The binding site on bacterial S-adenosylmethionine decarboxylase proenzyme posed a problem of mixed chemistry. It lay mostly on β-strands, where leucine, isoleucine and phenylalanine side chains sat among histidines, a serine and charged groups of both signs. A binder had to cover the nonpolar patches while accommodating polar neighbours that give up water when buried.

Target sequence: MSNGRHLILDLYECDQAILDNYEELERLLEVALNMAGANILRIFGEKFQPQGVTLLALLAESHASIHSWPELGYAAIDLYTCGDTTNTHKAAEFLKTKLKSKRSEEKELVRSTTPQ

Starting binder, a 93-residue minibinder: SSRREEDLALIRYFEAEARYALEMARYYRREARQTPDTEENRPERDDLEETANIYMEQVQIYELFILLLEKEIAAGDSGGGGSSRRRRRFRAS

The two are predicted to dock like this:
Amino acid sequence: MSNGRHLILDLYECDQAILDNYEELERLLEVALNMAGANILRIFGEKFQPQGVTLLALLAESHASIHSWPELGYAAIDLYTCGDTTNTHKAAEFLKTKLKSKRSEEKELVRSTTPQ
Amino acid sequence: SSRREEDLALIRYFEAEARYALEMARYYRREARQTPDTEENRPERDDLEETANIYMEQVQIYELFILLLEKEIAAGDSGGGGSSRRRRRFRAS
């Protein structure tokens, strides 16, 4: 069960070398999640050929992820955390800065317990 | 008990998240179709379709997480090899 906020972040015009660097993206995601106050249980993922990285962060009752397409300068980031919304947005700004994104879009999804 | 059990539980978690996201995508697509296609309603209609598309992208993300977890389980069970695969693009403008 999750009571958190789900921030969907699309980063454009990012630094392509950083987007293809699995270890750097893993480090940046870990820092961002610590900024958000998340309890990180595990981070793992895959480096794709010819390029691209996917990382999944498992948090105590939620998750976060980064998917990168270096050839497009694009990263799709999900920050689904149970912490303070302000801290989650600070983590998003950190990632935007560190990936050197020149244009970004954000959307927040609010989870309801009401059936559809 | 260990890593394998945790990975199986996480697969069930992401399967539930994928089902929820799929239901939301279908809901918002229906709402868009039920909104009259007029110039006045176009911004609302477009927002509903965008929201539906976001949920469909979430389904794809959760399916990828499940595949990665299944690889972790298979590697633990038999010492399976690494894998490289191109991903289909999603959520790019």

The binder met this surface with two helices and a trailing loop. Each step tested a mutation in the parent, meaning the best design up to that point. All structures and binding outcomes here were computed, and none came from an experiment.

## Step 1: E57→G

The mutant E57→G, altered in helix 2, was predicted to preserve target binding. Neither the glutamate nor the glycine made steady contact with the target, so no direct interaction was at stake, although the modelled pose shifted. The starting design remained the parent.

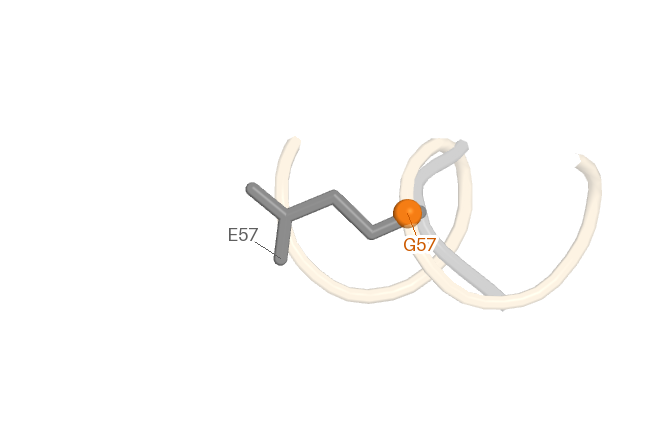
E57→G, with no target residue near enough to draw; close-ups show the old side chain in gray, the new one in orange and target residues in blue. The close-ups each come from a single predicted structure, whose polar contacts are dashed; the text follows the consensus of the predictions, so the two can differ.

## Step 2: D47→N

D47→N in helix 2 was expected to leave affinity essentially intact. The aspartate had only grazed target K107, whereas the neutral amide formed a hydrogen bond to it. Elsewhere, binder I54 gained packing against target I8, among other additions, but binder F14 left target H63 and binder K71 lost its salt bridge to target E46. Gains and losses may have cancelled, and the mutation was not kept.

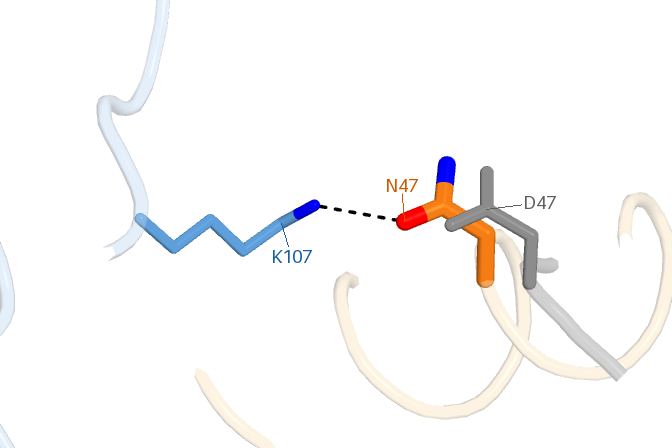
D47→N beside target K107.

## Step 3: S93→D

Under S93→D, at the end of the trailing loop, predicted binding was unaffected. Neither residue held on to the target, so the added negative charge had no steady partner. Some helix contacts changed, including loss of the hydrogen bond from binder Y62 to target H63, with no net effect. The parent stayed the same.

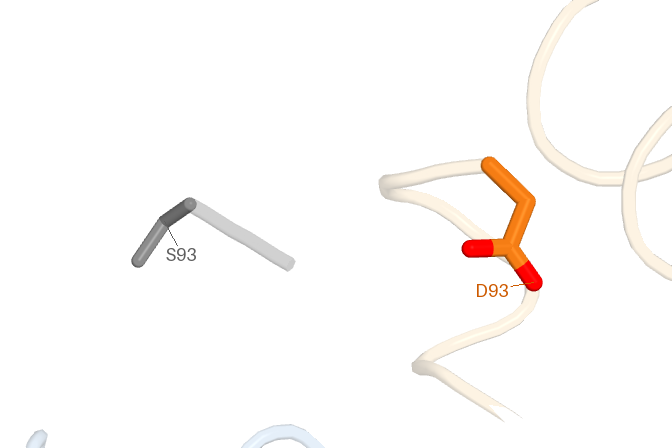
S93→D, with the old binder laid onto the new pose and no target residue within drawing range.

## Step 4: Y62→K

Computed binding strength for Y62→K, in helix 2, seemed level with the parent. The tyrosine had packed against target H63 and hydrogen-bonded to it, and the lysine did both as well. A chain of methylenes ending in a hydrogen-bond donor could apparently stand in for the phenol ring. With no advantage to the swap, tyrosine stayed.

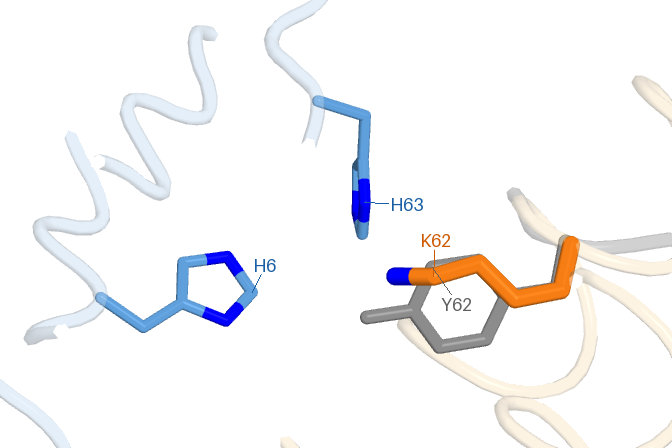
Y62→K with target H6 and H63.

## Step 5: L10→N

With L10→N in helix 1, the binder's predicted hold on the target tightened. The asparagine rested against target L58 just as the leucine had, so that contact did not explain the gain.

The differences lay elsewhere. Binder Y13 gained a hydrogen bond to the backbone of target E61, and binder L64 packed against target L56. Against this, binder E50 approached the like-charged target E105, and binder I61, Y62 and K71 each lost an interaction. The smaller, polar residue may have let the helices settle differently. This variant became the parent.

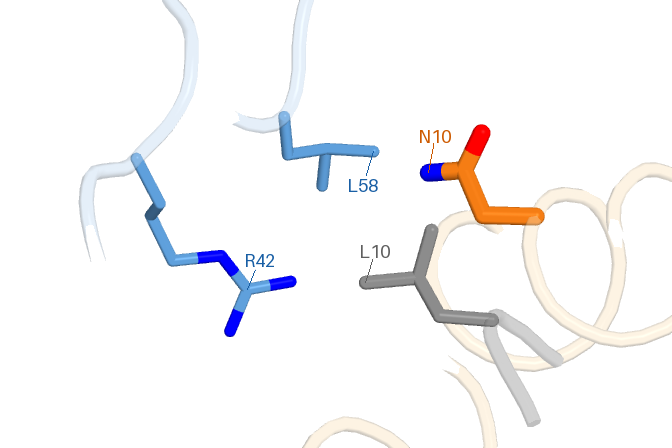
L10→N with target R42 and L58.

## Step 6: Y20→E

The Y20→E variant, changed in helix 1, was expected to bind more weakly than the parent. The tyrosine had lain against target R111 and hydrogen-bonded to the backbone of target S112. Glutamate replaced both interactions with a salt bridge to R111, and binder T51 also lost its packing on target K107.

Opposite charges can look like an obvious match, but an exposed ion pair competes with water. The ring's broad contact and backbone hydrogen bond were probably worth more, and tyrosine was retained.

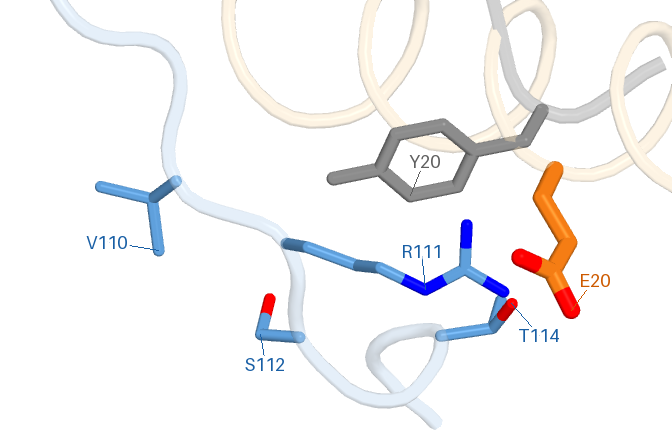
Y20→E with target V110, R111, S112 and T114.

## Step 7: F65→K

The mutant F65→K, in helix 2, showed sharply diminished binding in the prediction. The phenylalanine had covered target L56, A57, L58 and H63, a largely nonpolar patch. With lysine, the binder could no longer be placed reliably, so no new contacts could be read. Losing the ring and bringing a charge to that patch were both likely to be costly. The mutation was discarded.

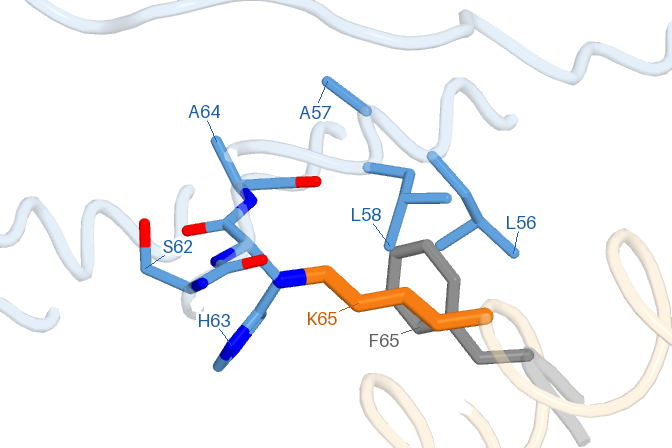
F65→K laid onto the parent's pose, with target L56, A57, L58 and H63 among the residues drawn.

## Step 8: E40→A

E40→A in helix 2 was predicted to leave affinity where it was. This position made no lasting contact with the target before or after, and alanine is comfortable in a helix. The charge was evidently dispensable, but removing it offered nothing, so the parent was unchanged.

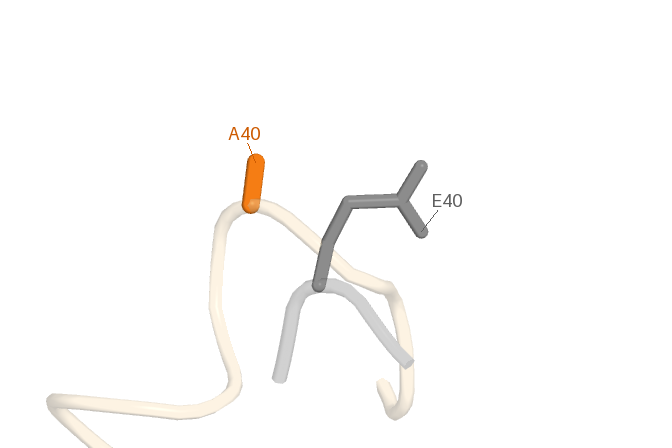
E40→A, too far from the target for any of its residues to be drawn.

## Step 9: Y55→V

Under Y55→V in helix 2, modelled binding was worse. The tyrosine had packed against target L109, which the short valine could scarcely reach. Binder N10, Y13 and L64 also lost contacts, although binder K71 regained its salt bridge to target E46. Being hydrophobic was apparently not enough without the length to meet the target. Valine was not adopted.

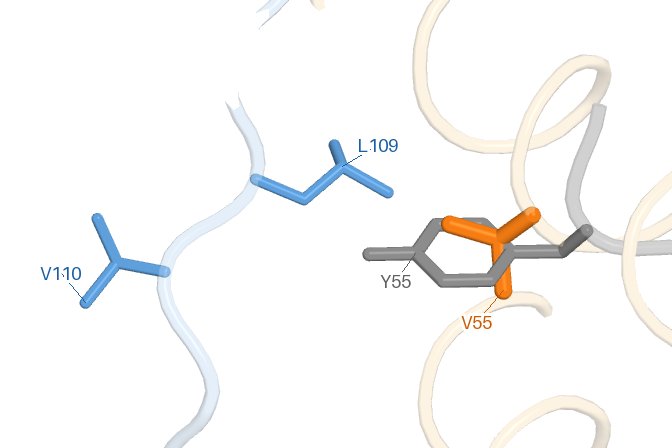
Y55→V with target L109 and V110.

## Step 10: L68→G

Predicted binding strength for L68→G, in helix 2, was about equal to the parent's. The leucine had packed against target F44 and L56, while glycine only brushed F44, and binder L64 also lost contact with target L56. The contacts did not explain why this loss was tolerated, a reminder that visible packing need not be essential. Leucine remained in place.

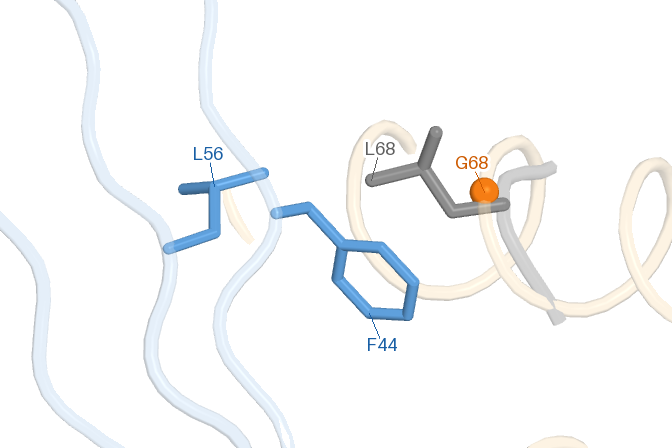
L68→G with target F44 and L56.

## Step 11: Y13→A

With Y13→A in helix 1, the computed hold on the target was essentially unchanged. The tyrosine had touched target E61 and S62 and hydrogen-bonded to the backbone of E61, and alanine kept none of this. That hydrogen bond had appeared with L10→N, so its painless removal argued against it being the source of the earlier gain. The parent kept its tyrosine.

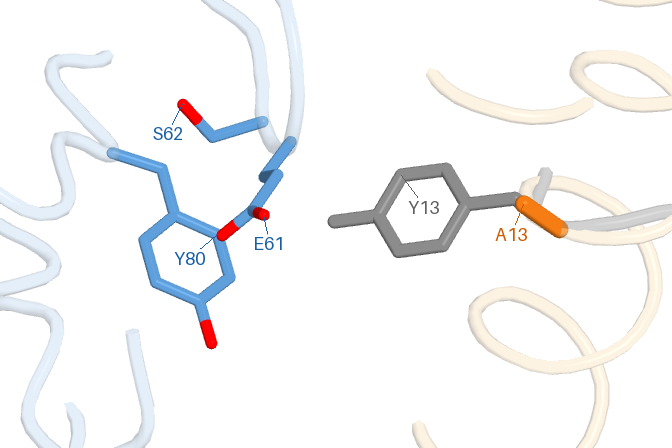
Y13→A with target E61, S62 and Y80.

## Step 12: F65→L

The F65→L variant, in helix 2, was predicted to bind less strongly than the parent. Leucine kept contact with target L56 and reached target F44, but gave up the ring's contacts with target A57, L58 and H63. Binder F14 also lost target H63, while binder Q58 gained a hydrogen bond to it.

The setback was milder than with lysine. Together, the two variants suggested that nonpolar character mattered here and that a broad aromatic face added something more. Phenylalanine stayed.

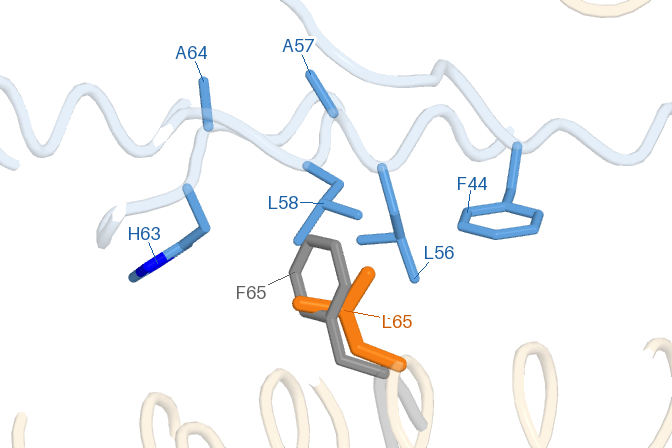
F65→L with target F44, L56, A57, L58 and H63.

## Step 13: Y27→H

In the mutant Y27→H, in helix 1, target binding was preserved according to the model. The tyrosine had leaned against Q116, the last residue of the target chain, and the smaller histidine found no steady partner. Chain ends are often mobile, which may be why this contact counted for little. The mutation was not carried forward.

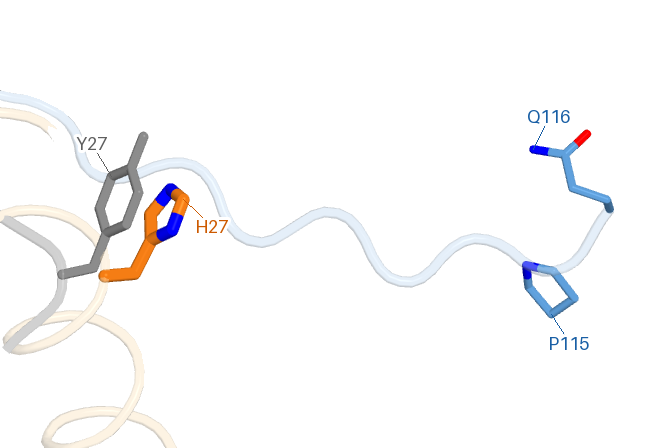
Y27→H with target P115 and Q116.

## Step 14: E50→L

E50→L in helix 2 was expected to make no real difference to affinity. The glutamate had sat near target E105, a potentially repulsive pairing. Leucine removed that charge but formed no stable contact of its own. Water may already have screened the two carboxylates, leaving little to relieve. The parent was retained.

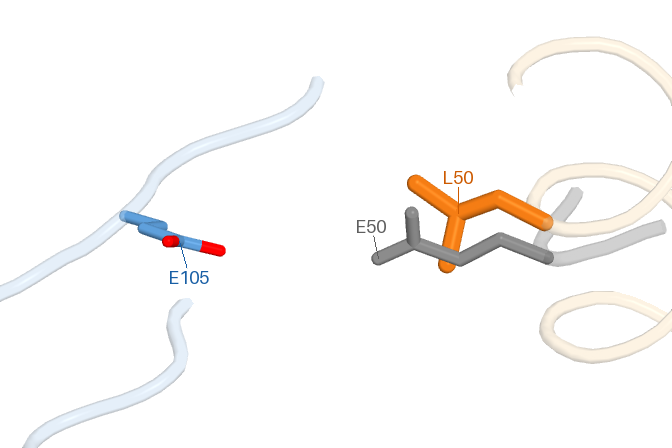
E50→L beside target E105.

## Step 15: Q58→M

Under Q58→M in helix 2, predicted binding became worse. The glutamine had hydrogen-bonded to target H6 and D78, whereas methionine simply packed against H6. The flexible thioether side chain apparently did not fit well enough to repay the polar interactions it displaced, and it was set aside.

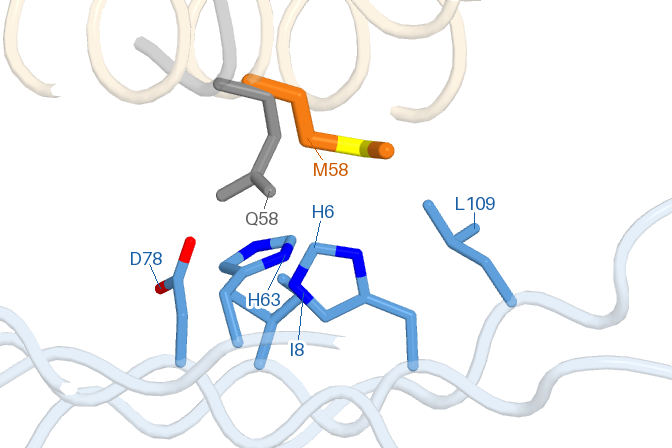
Q58→M with target H6, I8, H63, D78 and L109.

## Step 16: L69→A

Computed binding strength for L69→A, in helix 2, fell far below that of the parent. In the parent, the leucine had made only glancing contact with target R42, yet the alanine variant yielded no trustworthy bound arrangement. Direct contacts did not account for so large an effect. The leucine may have supported the binder's own helix packing, or helped seat it near target F44, which it had touched in the starting design. It was kept.

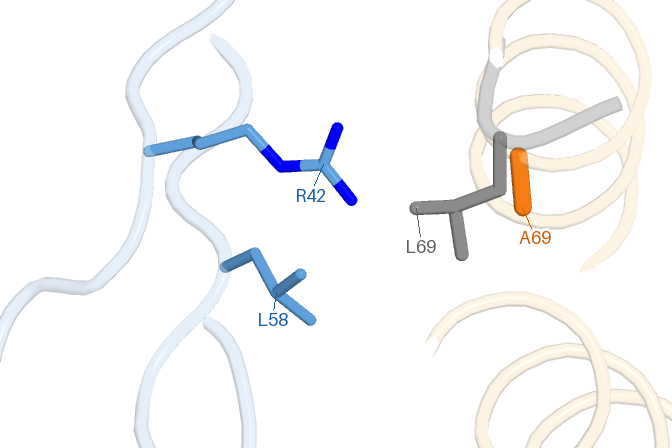
L69→A with target R42 and L58.

## Step 17: F14→L

With F14→L in helix 1, the modelled hold on the target loosened. The phenylalanine had spanned target L58 and H63, but leucine reached only L58. Around target K107, binder T51 lost packing and binder E50 gained it. As at binder position 65, replacing a ring with leucine forfeited contact with target H63, suggesting that aromatic side chains suited this surface beside the histidine. The parent stood.

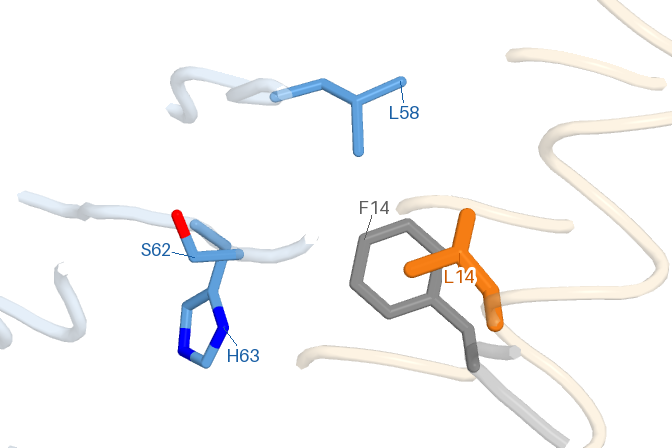
F14→L with target L58, S62 and H63.

## Step 18: Q58→L

The Q58→L variant, in helix 2, was expected to bind more strongly than the parent. Leucine gave up the glutamine's hydrogen bonds to target H6 and D78 and packed against both residues instead.

Methionine had lost the same bonds and fared worse, so hydrophobicity alone could not explain the gain, nor could the bonds have been indispensable. Shape was the likelier distinction: the compact, branched leucine may have filled the space better, with less flexibility to surrender on binding. The new parent carried L10→N/Q58→L.

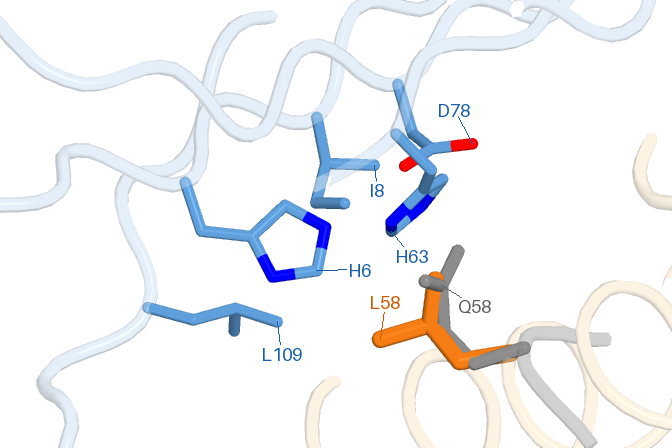
Q58→L with target H6, I8, H63, D78 and L109.

## Step 19: I61→S

The mutant I61→S, in helix 2, showed enhanced target binding in the prediction. The isoleucine had only skimmed target L56, S65, H67 and D78, a mostly polar group, whereas serine formed a hydrogen bond to H67.

Binder Y13 also gained packing and a hydrogen bond with target H63, and binder F14 reached target L56. Meanwhile, binder L64 lost target L56, and binder F65 lost target A57 and L58. A small hydroxyl probably suited this spot better than loosely fitted hydrocarbon, though the surrounding adjustments may have contributed. The mutation was carried forward.

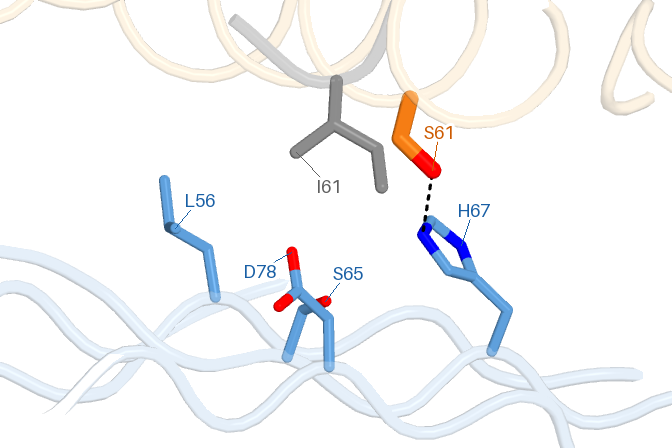
I61→S with target L56, S65, H67 and D78.

## What the target wanted from a binder

The best design overall carried L10→N/Q58→L/I61→S. It was predicted to bind far better than the starting design, and its interface was modelled with confidence.

Final binder sequence: SSRREEDLANIRYFEAEARYALEMARYYRREARQTPDTEENRPERDDLEETANIYMELVQSYELFILLLEKEIAAGDSGGGGSSRRRRRFRAS

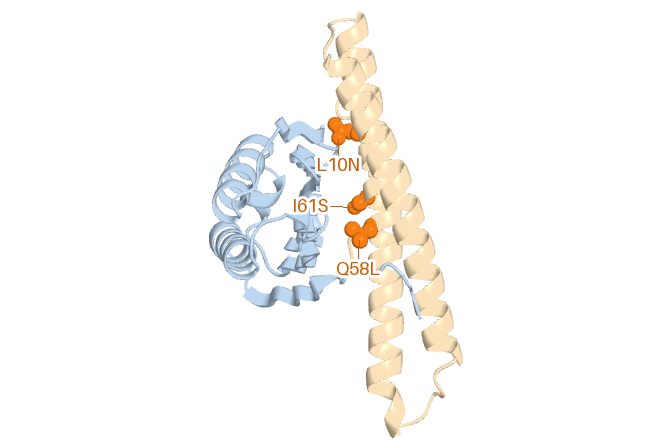
The whole final complex, with the target in pale blue, the binder in pale orange and the side chains that differ from the start as orange spheres.

The predictions favored aromatic rings at binder positions 14 and 65, covering the region around target L56, L58 and H63. They also favored tyrosine at binder position 55, long enough to reach target L109, and at position 20, against target R111 and the S112 backbone. Binder L69, which rested against target F44 in the final model, appeared to need its bulk.

Where the target mixed polar and nonpolar groups, the preferences were specific. Binder position 58 did best with leucine, which lay against target I8 in the final model. Position 61 favored a small hydrogen-bonding side chain facing target H67, and position 10 favored asparagine over leucine for reasons the contacts left unclear. The single substitutions tried at binder positions 13, 27, 40, 47, 50, 57, 62, 68 and 93 made little predicted difference.

The changes to avoid, by these predictions, were a charge at binder position 65, smaller side chains at 14, 55, 65 or 69, methionine at 58, and trading the tyrosine at 20 for a salt bridge.